# Substitutions in an antibody Fv directed against Pantoea Cas2

Target, the CRISPR-associated endonuclease Cas2 from Pantoea: MALYFVSYDLVKNKDYSKIIDELKRLGARRMLESYWCLTRPTSGESKNLRDHFKQFIDNDDRLVVSEVTDWAGFNMMDNPNNL

Starting Fv: VH: EVKLEESGGGLVQPGGSMKLSCAASGFNLSFAVIDWVRQSPEKGLEWVAEIRVEGNNYAIHYAESVKGRFTVSRDDSKSSVYLQMNSLRAEDTGIYYCSGPSSLYWGQGTLVTVSA VL: QVVLTQSPGIMSASPGEKVTITCSASSSVDKIYWFQQKPGTSPKLWIYSTSNLESGVPARFRGSGSGTSYSLTISRMEAEDAATYYCQQFDDTTLTFGGGTKLEIK

The two are predicted to dock like this:
Amino acid sequence: MALYFVSYDLVKNKDYSKIIDELKRLGARRMLESYWCLTRPTSGESKNLRDHFKQFIDNDDRLVVSEVTDWAGFNMMDNPNNL
Amino acid sequence: EVKLEESGGGLVQPGGSMKLSCAASGFNLSFAVIDWVRQSPEKGLEWVAEIRVEGNNYAIHYAESVKGRFTVSRDDSKSSVYLQMNSLRAEDTGIYYCSGPSSLYWGQGTLVTVSA
Amino acid sequence: QVVLTQSPGIMSASPGEKVTITCSASSSVDKIYWFQQKPGTSPKLWIYSTSNLESGVPARFRGSGSGTSYSLTISRMEAEDAATYYCQQFDDTTLTFGGGTKLEIK
């Protein structure tokens, strides 16, 4: 299993629940308002995950997917241990 | 170009069986939660089943109206999702769509007619 | 299981007329999605998460509501808006659609 973090920067001031609902359907956990974690069976999937989630945001929104080997948090809404 | 394409519909007698296919192209099916949705004049759009992806809860969920009679499966290497329908009844008649991820894309549908 | 009830089932509107379609839930839901379907075509996502227009949807459309009561409004009916509209909700395990509202142009 490989750990991925997903972060989006929503440029327009509207509800972006499209990407939020997709993250929830894939079993992602919300660590911060726009920062999520999920696991996948395969490492090296960051480009493929970015291309997948890009379908759920506008063309001028920003999106980063990172594969993560070490993390630490403080006062998070949720964390990768609950995956 | 993203496409979902259903096939396998047709005429079948009550109590019969039928298997539908949903072929995906233009996106990676292995990340997509796929739903089967049917449509009839009497009920409009009715959710039938969904199949989730490997690794994040490879779960399958069914509407109560089809539990025990329908089975959904997927083969990501063939970019396809399937719906096996057994013990078919007249009320299962309709156009069957595959849809996803998150109802973003829809196929053109395949007609299933269950009639004596 | 949440039941979504759309009203009316069928309606007609003249060009320029305001249109309101309602979707009532049997228990409180977080958000509603709306789909437009024209004859011989598949449903299209039209409004997501209650109030957000999908790309390409005209600004005359508006979604609103909360809890058990939701609506789709067209401020000024146009001929191209004639279609069937479905509301949808989903939770962790199920999806539910309303029965649909067929909107016709006079």

The site is largely helical, spanning target Asp15 to Gly27 and Asn48 to Phe56, with Thr39 to Pro41 alongside. In the starting design, the light chain faces target Asp15, Ser17, Lys18 and Asp21. Heavy-chain Asp35 and Glu50 form salt bridges with target Arg25, while heavy-chain CDR-H1 and CDR-H3 cover the helix bearing target His52 and Phe56. Numbering is sequential along each chain and follows no antibody scheme.

All structures and binding changes described here are computational predictions, not experimental observations. Each round modifies the best design so far, the incumbent, and is compared with it.

## Round 1

With heavy-chain Gly55 to Arg and light-chain Asn52 to Gln, predicted engagement of the target wanes. In the incumbent, Gly55 in CDR-H2 grazes target Met1 and Thr39, and Asn52 in CDR-L2 rests against target Asp15. The variant cannot be placed reliably, so its contacts are unknown. A long cation near target Arg40 may be unwelcome, but neither substitution is tested alone.

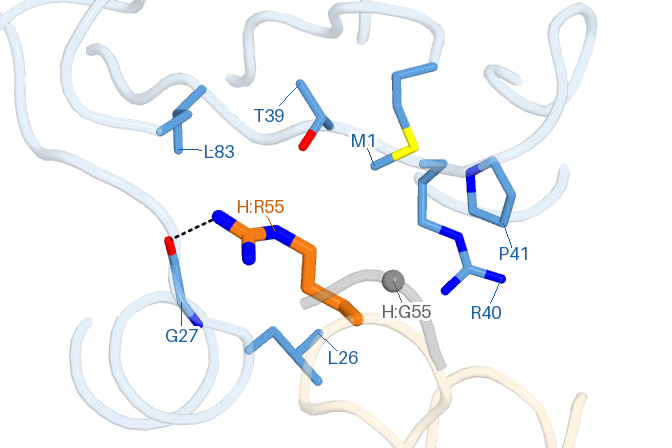
Heavy-chain Gly55 to Arg near target Met1, Thr39 and Arg40, with the old side chain gray, the new one orange and target residues blue. Dashes in these pictures mark polar contacts in a single prediction; the discussion ignores those that don't recur across predictions.

## Round 2

Heavy-chain Pro101 to Leu with light-chain Asn52 to Lys is flagged for a large predicted loss of affinity. Pro101 in CDR-H3 lies against target His52 and Phe56, and no dependable binding mode emerges for the variant. Lysine could in principle pair with target Asp15, whereas leucine may disturb a loop shaped by the proline ring. The starting design remains the incumbent.

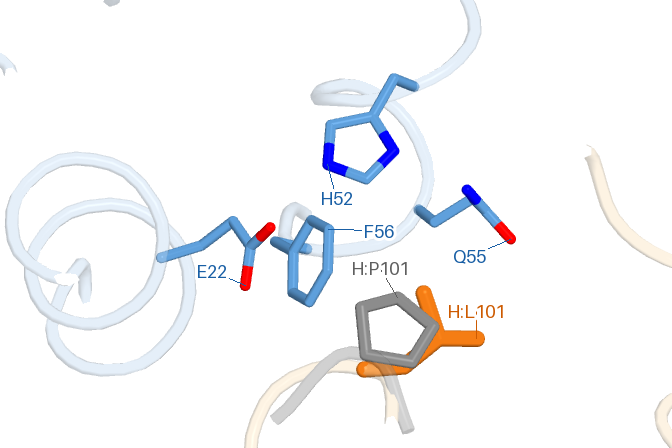
Heavy-chain Pro101 to Leu beside target His52 and Phe56.

## Round 3

The variant combining heavy-chain Gly55 to Asp and heavy-chain Ser102 to Val is predicted to be affinity-lowering. Ser102 in CDR-H3 hydrogen-bonds to target Glu22, which the valine side chain cannot do. That is a plausible cost, although the variant's position is uncertain and the new charge at 55 may contribute.

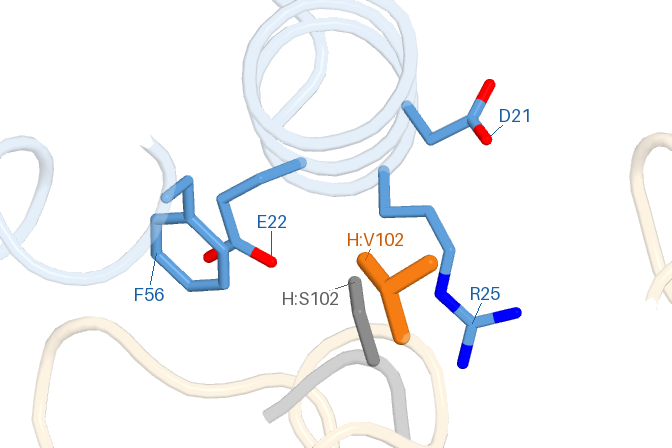
Heavy-chain Ser102 to Val near target Glu22 and Arg25.

## Round 4

For heavy-chain Arg52 to Trp with heavy-chain Pro101 to Val, the prediction is much worse binding. Arg52 in CDR-H2 sits close to the like-charged target Arg25, so removing its charge might offer relief. Any such benefit may be outweighed by the bulky indole or by the loss of proline against target His52 and Phe56. No trustworthy complex is available to distinguish these possibilities.

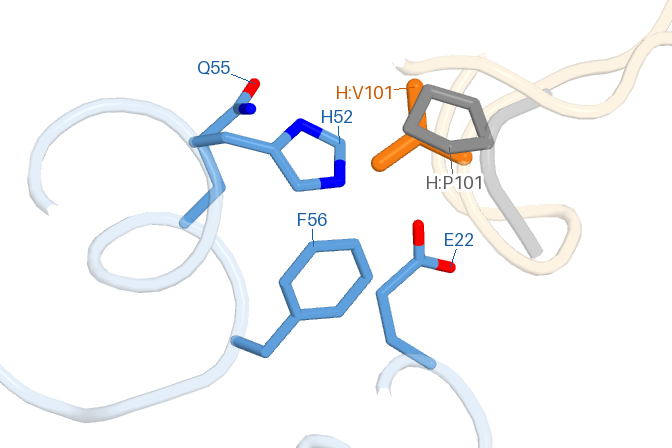
Heavy-chain Pro101 to Val beside target His52, Gln55 and Phe56.

## Round 5

Light-chain Phe90 to Trp is expected to leave affinity essentially intact. Phe90 in CDR-L3 touches target Asp21; the larger ring keeps that contact and also reaches target Arg25. The backbone of heavy-chain Phe31 gains a hydrogen bond to target His52. The indole appears to fit, but the added contacts bring no clear advantage and the incumbent stays.

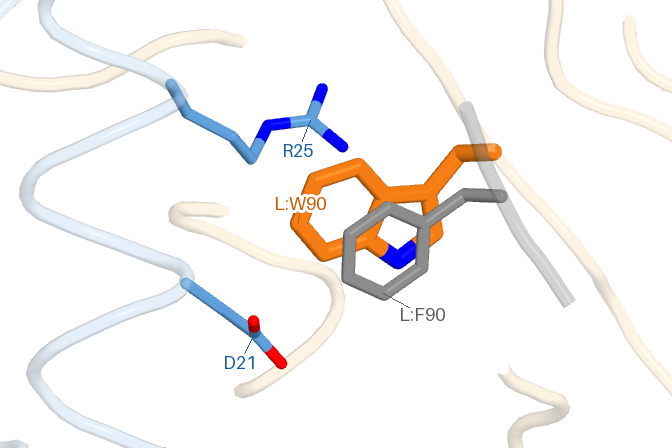
Light-chain Phe90 to Trp beside target Asp21 and Arg25.

## Round 6

Given heavy-chain Phe27 to Tyr and heavy-chain Ser102 to Thr, the Fv is predicted to bind about as before. Phe27 in CDR-H1 only brushes target Gln55, whereas tyrosine contacts both Gln55 and His52 and hydrogen-bonds to the latter. Thr102 preserves the bond to target Glu22 and adds contact with target Arg25, while heavy-chain Pro101 now meets Glu22. Keeping a hydroxyl at 102 may explain the tolerance. Neither substitution is retained.

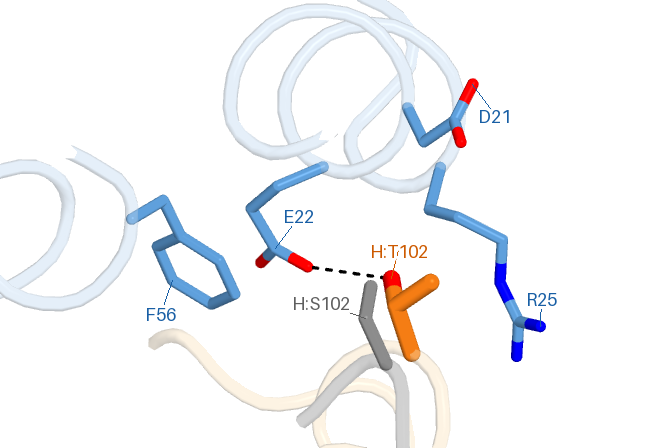
Heavy-chain Ser102 to Thr near target Glu22 and Arg25.

## Round 7

With heavy-chain Phe31 to Gln and heavy-chain Pro101 to Asp, computed engagement falls sharply. Phe31 in CDR-H1 nestles among target Arg40, Glu45, Asn48, Leu49 and His52, and Pro101 covers the adjoining His52 and Phe56. Both substitutions put polar groups where nonpolar rings meet the target, which probably suits this surface poorly. The variant has no well-defined placement.

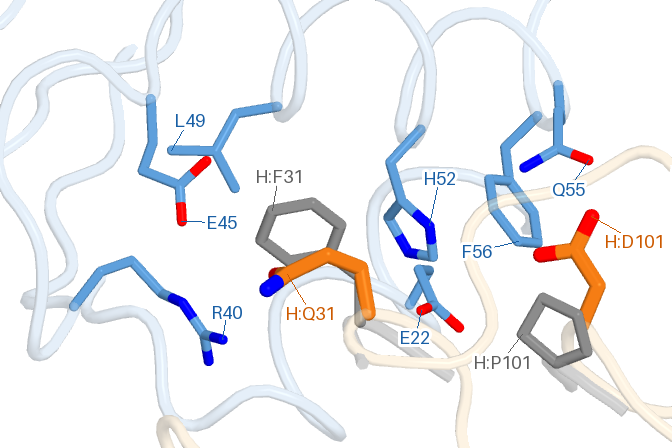
Heavy-chain Phe31 to Gln and Pro101 to Asp, overlaid on the earlier design's pose, near target Leu49, His52 and Phe56.

## Round 8

Heavy-chain Ser102 to Asp with light-chain Asn52 to Asp carries a flag for predicted affinity loss. The original residues face target Glu22 and Asp15, respectively, so each new carboxylate would approach another. Repulsion is a reasonable inference, though the variant's geometry is unresolved and the cost cannot be divided between the sites.

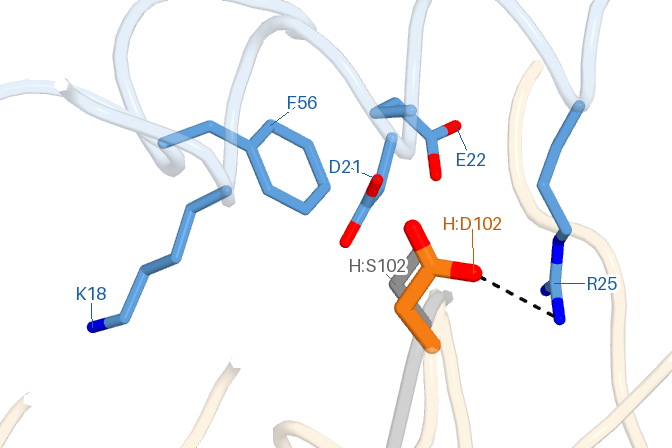
Heavy-chain Ser102 to Asp near target Asp21, Glu22 and Arg25.

## Round 9

The pairing of heavy-chain Asn28 to Asp and heavy-chain Glu54 to Ala is predicted to be affinity-enhancing. Asn28 in CDR-H1 has no persistent target contact, and aspartate just reaches target Asn48. Glu54 in CDR-H2 skims target Arg40 and Pro41, whereas alanine settles against Pro41. The heavy-chain Phe31 backbone also gains a hydrogen bond to target His52.

A methyl group may suit the proline ring better than a carboxylate does, although the gain belongs to the pair. This variant becomes the incumbent.

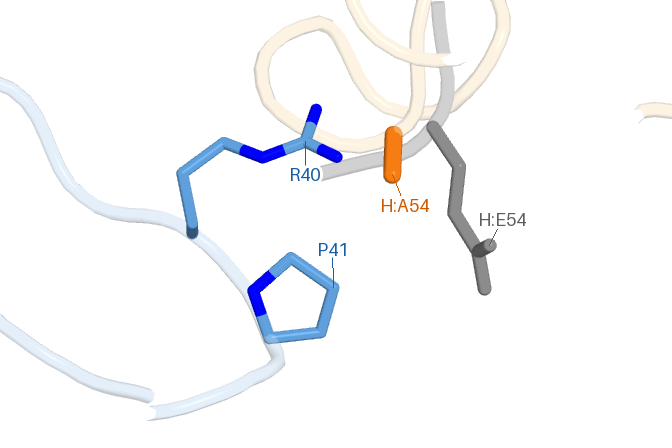
Heavy-chain Glu54 to Ala beside target Arg40 and Pro41.

## Round 10

For heavy-chain Ala54 to Pro with light-chain Ser49 to Ile, the predicted result is much weaker binding. In the incumbent, Ala54 contacts target Pro41, and Ser49 in CDR-L2 hydrogen-bonds to target Ser17 and Asp21. Isoleucine brings nonpolar bulk to a polar spot, and proline restricts the CDR-H2 backbone. Either could explain why the variant finds no convincing orientation.

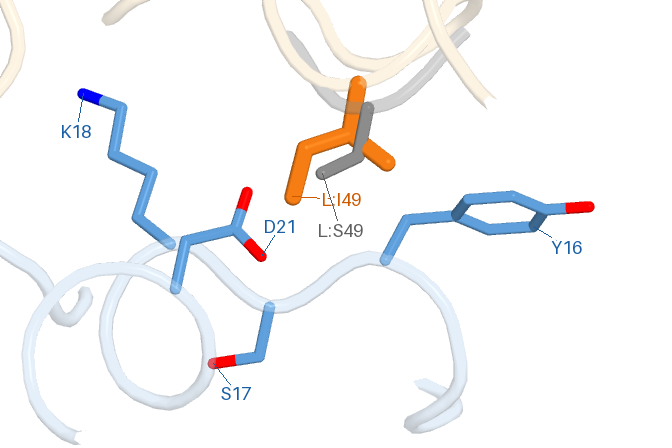
Light-chain Ser49 to Ile near target Ser17, Lys18 and Asp21.

## Round 11

Light-chain Phe90 to His is expected to lower affinity. Histidine gives up the contact with target Asp21 and instead touches and hydrogen-bonds to target Arg25. Since tryptophan is tolerated here, the position seems to prefer a larger, more hydrophobic ring, and the new hydrogen bond does not compensate. Phe90 stays.

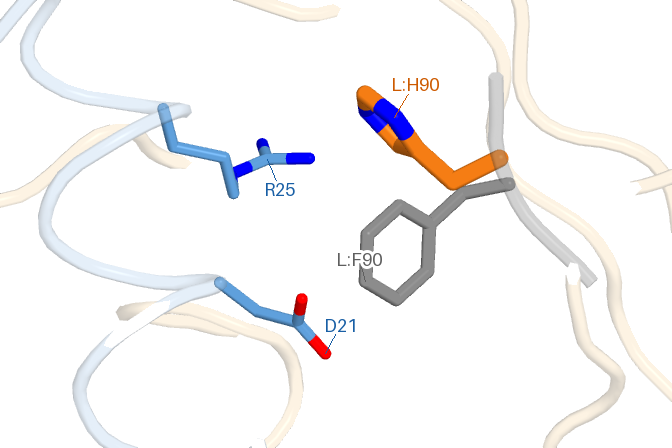
Light-chain Phe90 to His beside target Asp21 and Arg25.

## Round 12

After light-chain Lys31 to Ala, the modelled Fv binds about as readily as the incumbent. Lys31 in CDR-L1 lies along target Asp21 and forms a salt bridge with it; alanine makes no lasting contact. Light-chain Ser49 also loses its bond to target Ser17.

Meanwhile, light-chain Asp30 forms a salt bridge with target Lys24, and light-chain Tyr33 and Phe90 gain contact with target Asp21 and Arg25, respectively. These adjustments may offset the losses. The substitution is not adopted.

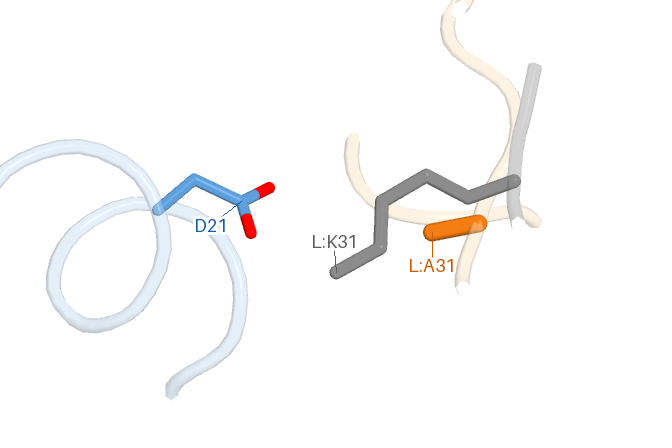
Light-chain Lys31 to Ala opposite target Asp21.

## Round 13

With heavy-chain Ser30 to Thr and heavy-chain Tyr105 to Lys, predicted engagement drops steeply. Ser30 in CDR-H1 bonds to target Arg40 through its backbone, which threonine could in principle also do. Tyr105 in CDR-H3 both lies against and hydrogen-bonds to target Gln55. Replacing its ring with a flexible cation is the more drastic change, but the substitutions are not separated and the variant's contacts cannot be assigned.

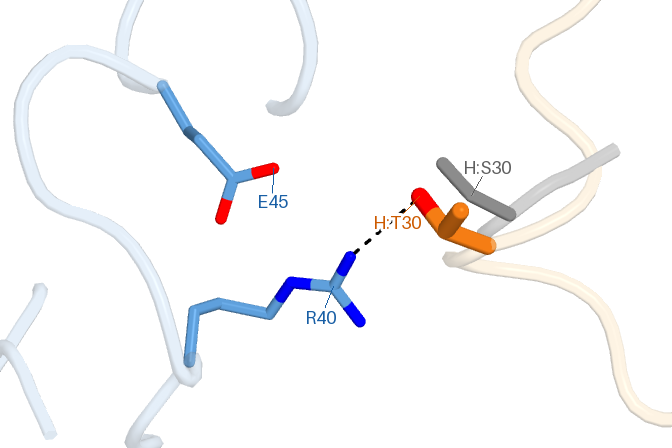
Heavy-chain Ser30 to Thr near target Arg40 and Glu45.

## Round 14

Heavy-chain Pro101 to Asp, this time alone, is flagged for a large computed affinity loss. No credible complex forms once the proline against target His52 and Phe56 is replaced. Aspartate would put a charge beside these rings and near target Glu22. Variants carrying leucine or valine here also fare very poorly, albeit with other substitutions, suggesting that proline's shape or backbone constraint matters beyond its nonpolar character.

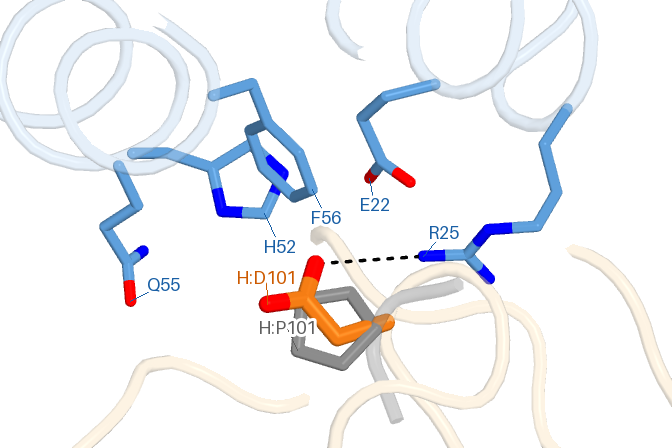
Heavy-chain Pro101 to Asp near target Glu22, His52 and Phe56.

## Round 15

The variant with heavy-chain Val33 to Thr and heavy-chain Leu104 to Ser is computed to be strongly affinity-lowering. Val33 in CDR-H1 flanks target Arg25, and Leu104 in CDR-H3 covers target Gln55 and Phe56. Both substitutions trade hydrocarbon for a hydroxyl, and serine is also much shorter than leucine. Lost nonpolar contact is a likely cause, though the variant's arrangement on the target remains undetermined.

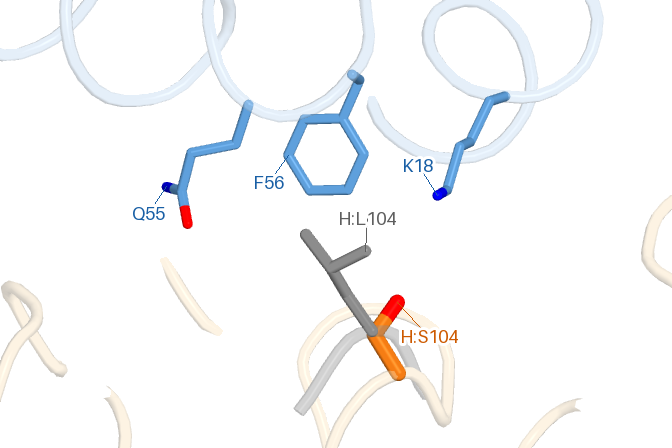
Heavy-chain Leu104 to Ser near target Gln55 and Phe56.

## Round 16

For heavy-chain Phe31 to Ile with light-chain Phe90 to Trp, the prediction is better binding. Ile31 keeps contact with target Asn48, Leu49 and His52, but gives up Arg40, Glu45 and the backbone bond to His52. Trp90 rests on target Arg25 instead of Asp21. Heavy-chain Asp28 gains a hydrogen bond to target Asn48, despite approaching the like-charged Glu45, and heavy-chain Ser30 gains one to target Arg40.

The smaller hydrophobe may let CDR-H1 seat more favorably. Trp90 alone is neutral in round 5, but on a different background, so Ile31 cannot take sole credit. Both pass into the new incumbent.

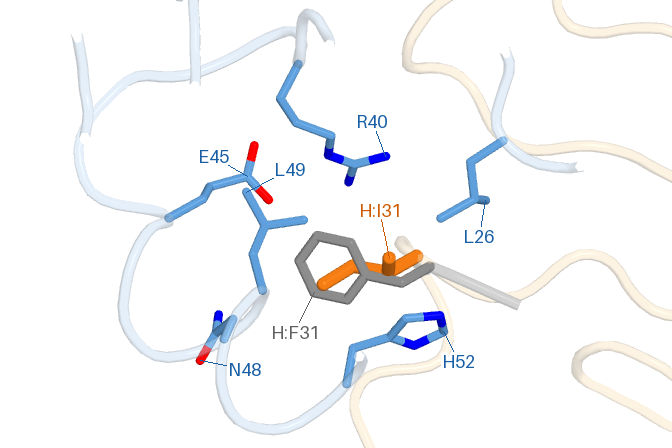
Heavy-chain Phe31 to Ile among target Asn48, Leu49 and His52.

## Round 17

Heavy-chain Asn56 to Gln is expected to raise affinity. Asn56 in CDR-H2 hydrogen-bonds to the backbone of target Leu26. Glutamine bonds instead to the backbone of target Arg25 while lying against Leu26, and heavy-chain Arg52 also gains a bond to the Arg25 backbone. The extra methylene apparently lets the amide reach this helix end while adding nonpolar contact. Gln56 is carried forward.

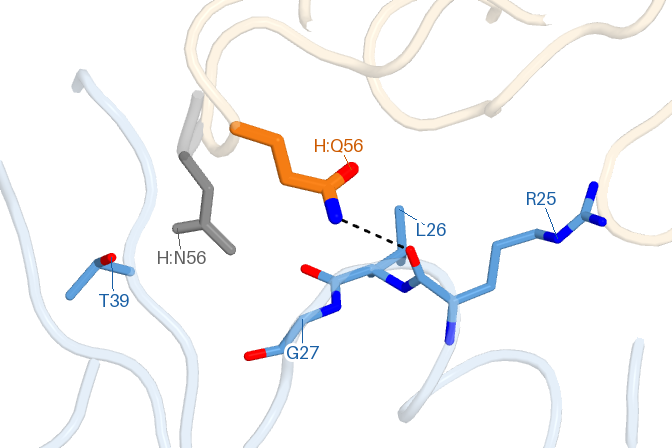
Heavy-chain Asn56 to Gln beside target Arg25 and Leu26.

## Round 18

With heavy-chain Arg52 to Lys and heavy-chain Gly55 to Ser, the Fv is predicted to bind more readily. Lys52 gives up arginine's bond to the target Arg25 backbone and only grazes that residue. Gly55 has glancing contact with target Thr39, Arg40 and Pro41, whereas serine hydrogen-bonds to the Thr39 backbone.

A small, neutral donor may suit position 55 better than the charged residues tried earlier, and lysine may ease crowding of positive charge near Arg25. Their contributions are not separated, and both are kept.

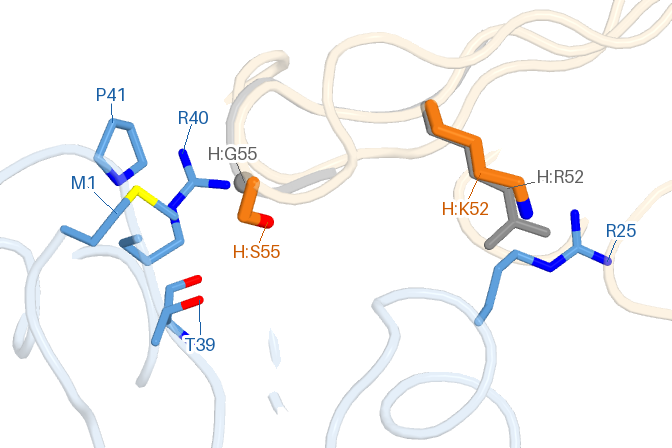
Heavy-chain Gly55 to Ser and Arg52 to Lys near target Arg25, Thr39 and Arg40.

## Final design and preferences of the site

The round 18 variant is the best overall, with a confidently modelled interface and far better predicted binding than the starting Fv. It carries heavy-chain Asp28, Ile31, Lys52, Ala54, Ser55 and Gln56, together with light-chain Trp90.

Final Fv: VH: EVKLEESGGGLVQPGGSMKLSCAASGFDLSIAVIDWVRQSPEKGLEWVAEIKVASQNYAIHYAESVKGRFTVSRDDSKSSVYLQMNSLRAEDTGIYYCSGPSSLYWGQGTLVTVSA VL: QVVLTQSPGIMSASPGEKVTITCSASSSVDKIYWFQQKPGTSPKLWIYSTSNLESGVPARFRGSGSGTSYSLTISRMEAEDAATYYCQQWDDTTLTFGGGTKLEIK

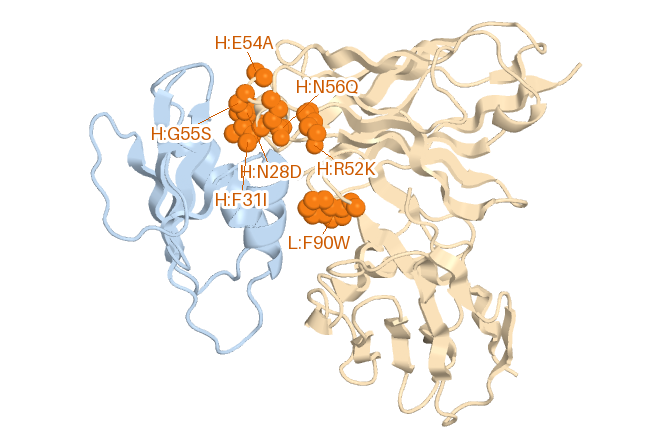
The final complex, with the target pale blue, the binder pale orange and side chains that differ from the start as orange spheres.

The predictions favor nonpolar cover for target Leu49, His52 and Phe56, supplied by heavy-chain Ile31, Pro101 and Leu104, with heavy-chain Tyr105 against target Gln55. Pro101 has the most direct support. Target Arg25 is met by the acids of heavy-chain Asp35 and Glu50, which are never varied, and flanked by heavy-chain Val33 and a large aromatic ring at light-chain 90. Target Glu22 appears to suit a small hydroxyl at heavy-chain 102.

Around this core, the favored designs use compact or neutral CDR-H2 residues: heavy-chain Ala54 against target Pro41, and heavy-chain Ser55 and Gln56 bonding to the target backbone. Heavy-chain Asp28 and Ser30 supply hydrogen bonds to target Asn48 and Arg40. Light-chain Tyr33, Asn52 and Glu54 provide polar partners for target Asp21, Asp15 and Lys18, respectively, while the salt bridge from light-chain Lys31 appears dispensable.

The predictions disfavor aspartate at heavy-chain 101 and histidine at light-chain 90. Paired substitutions argue, less decisively, against other replacements of that proline, polar residues in the nonpolar core, charge at heavy-chain 55, acids facing target Glu22 or Asp15, and nonpolar bulk at light-chain 49.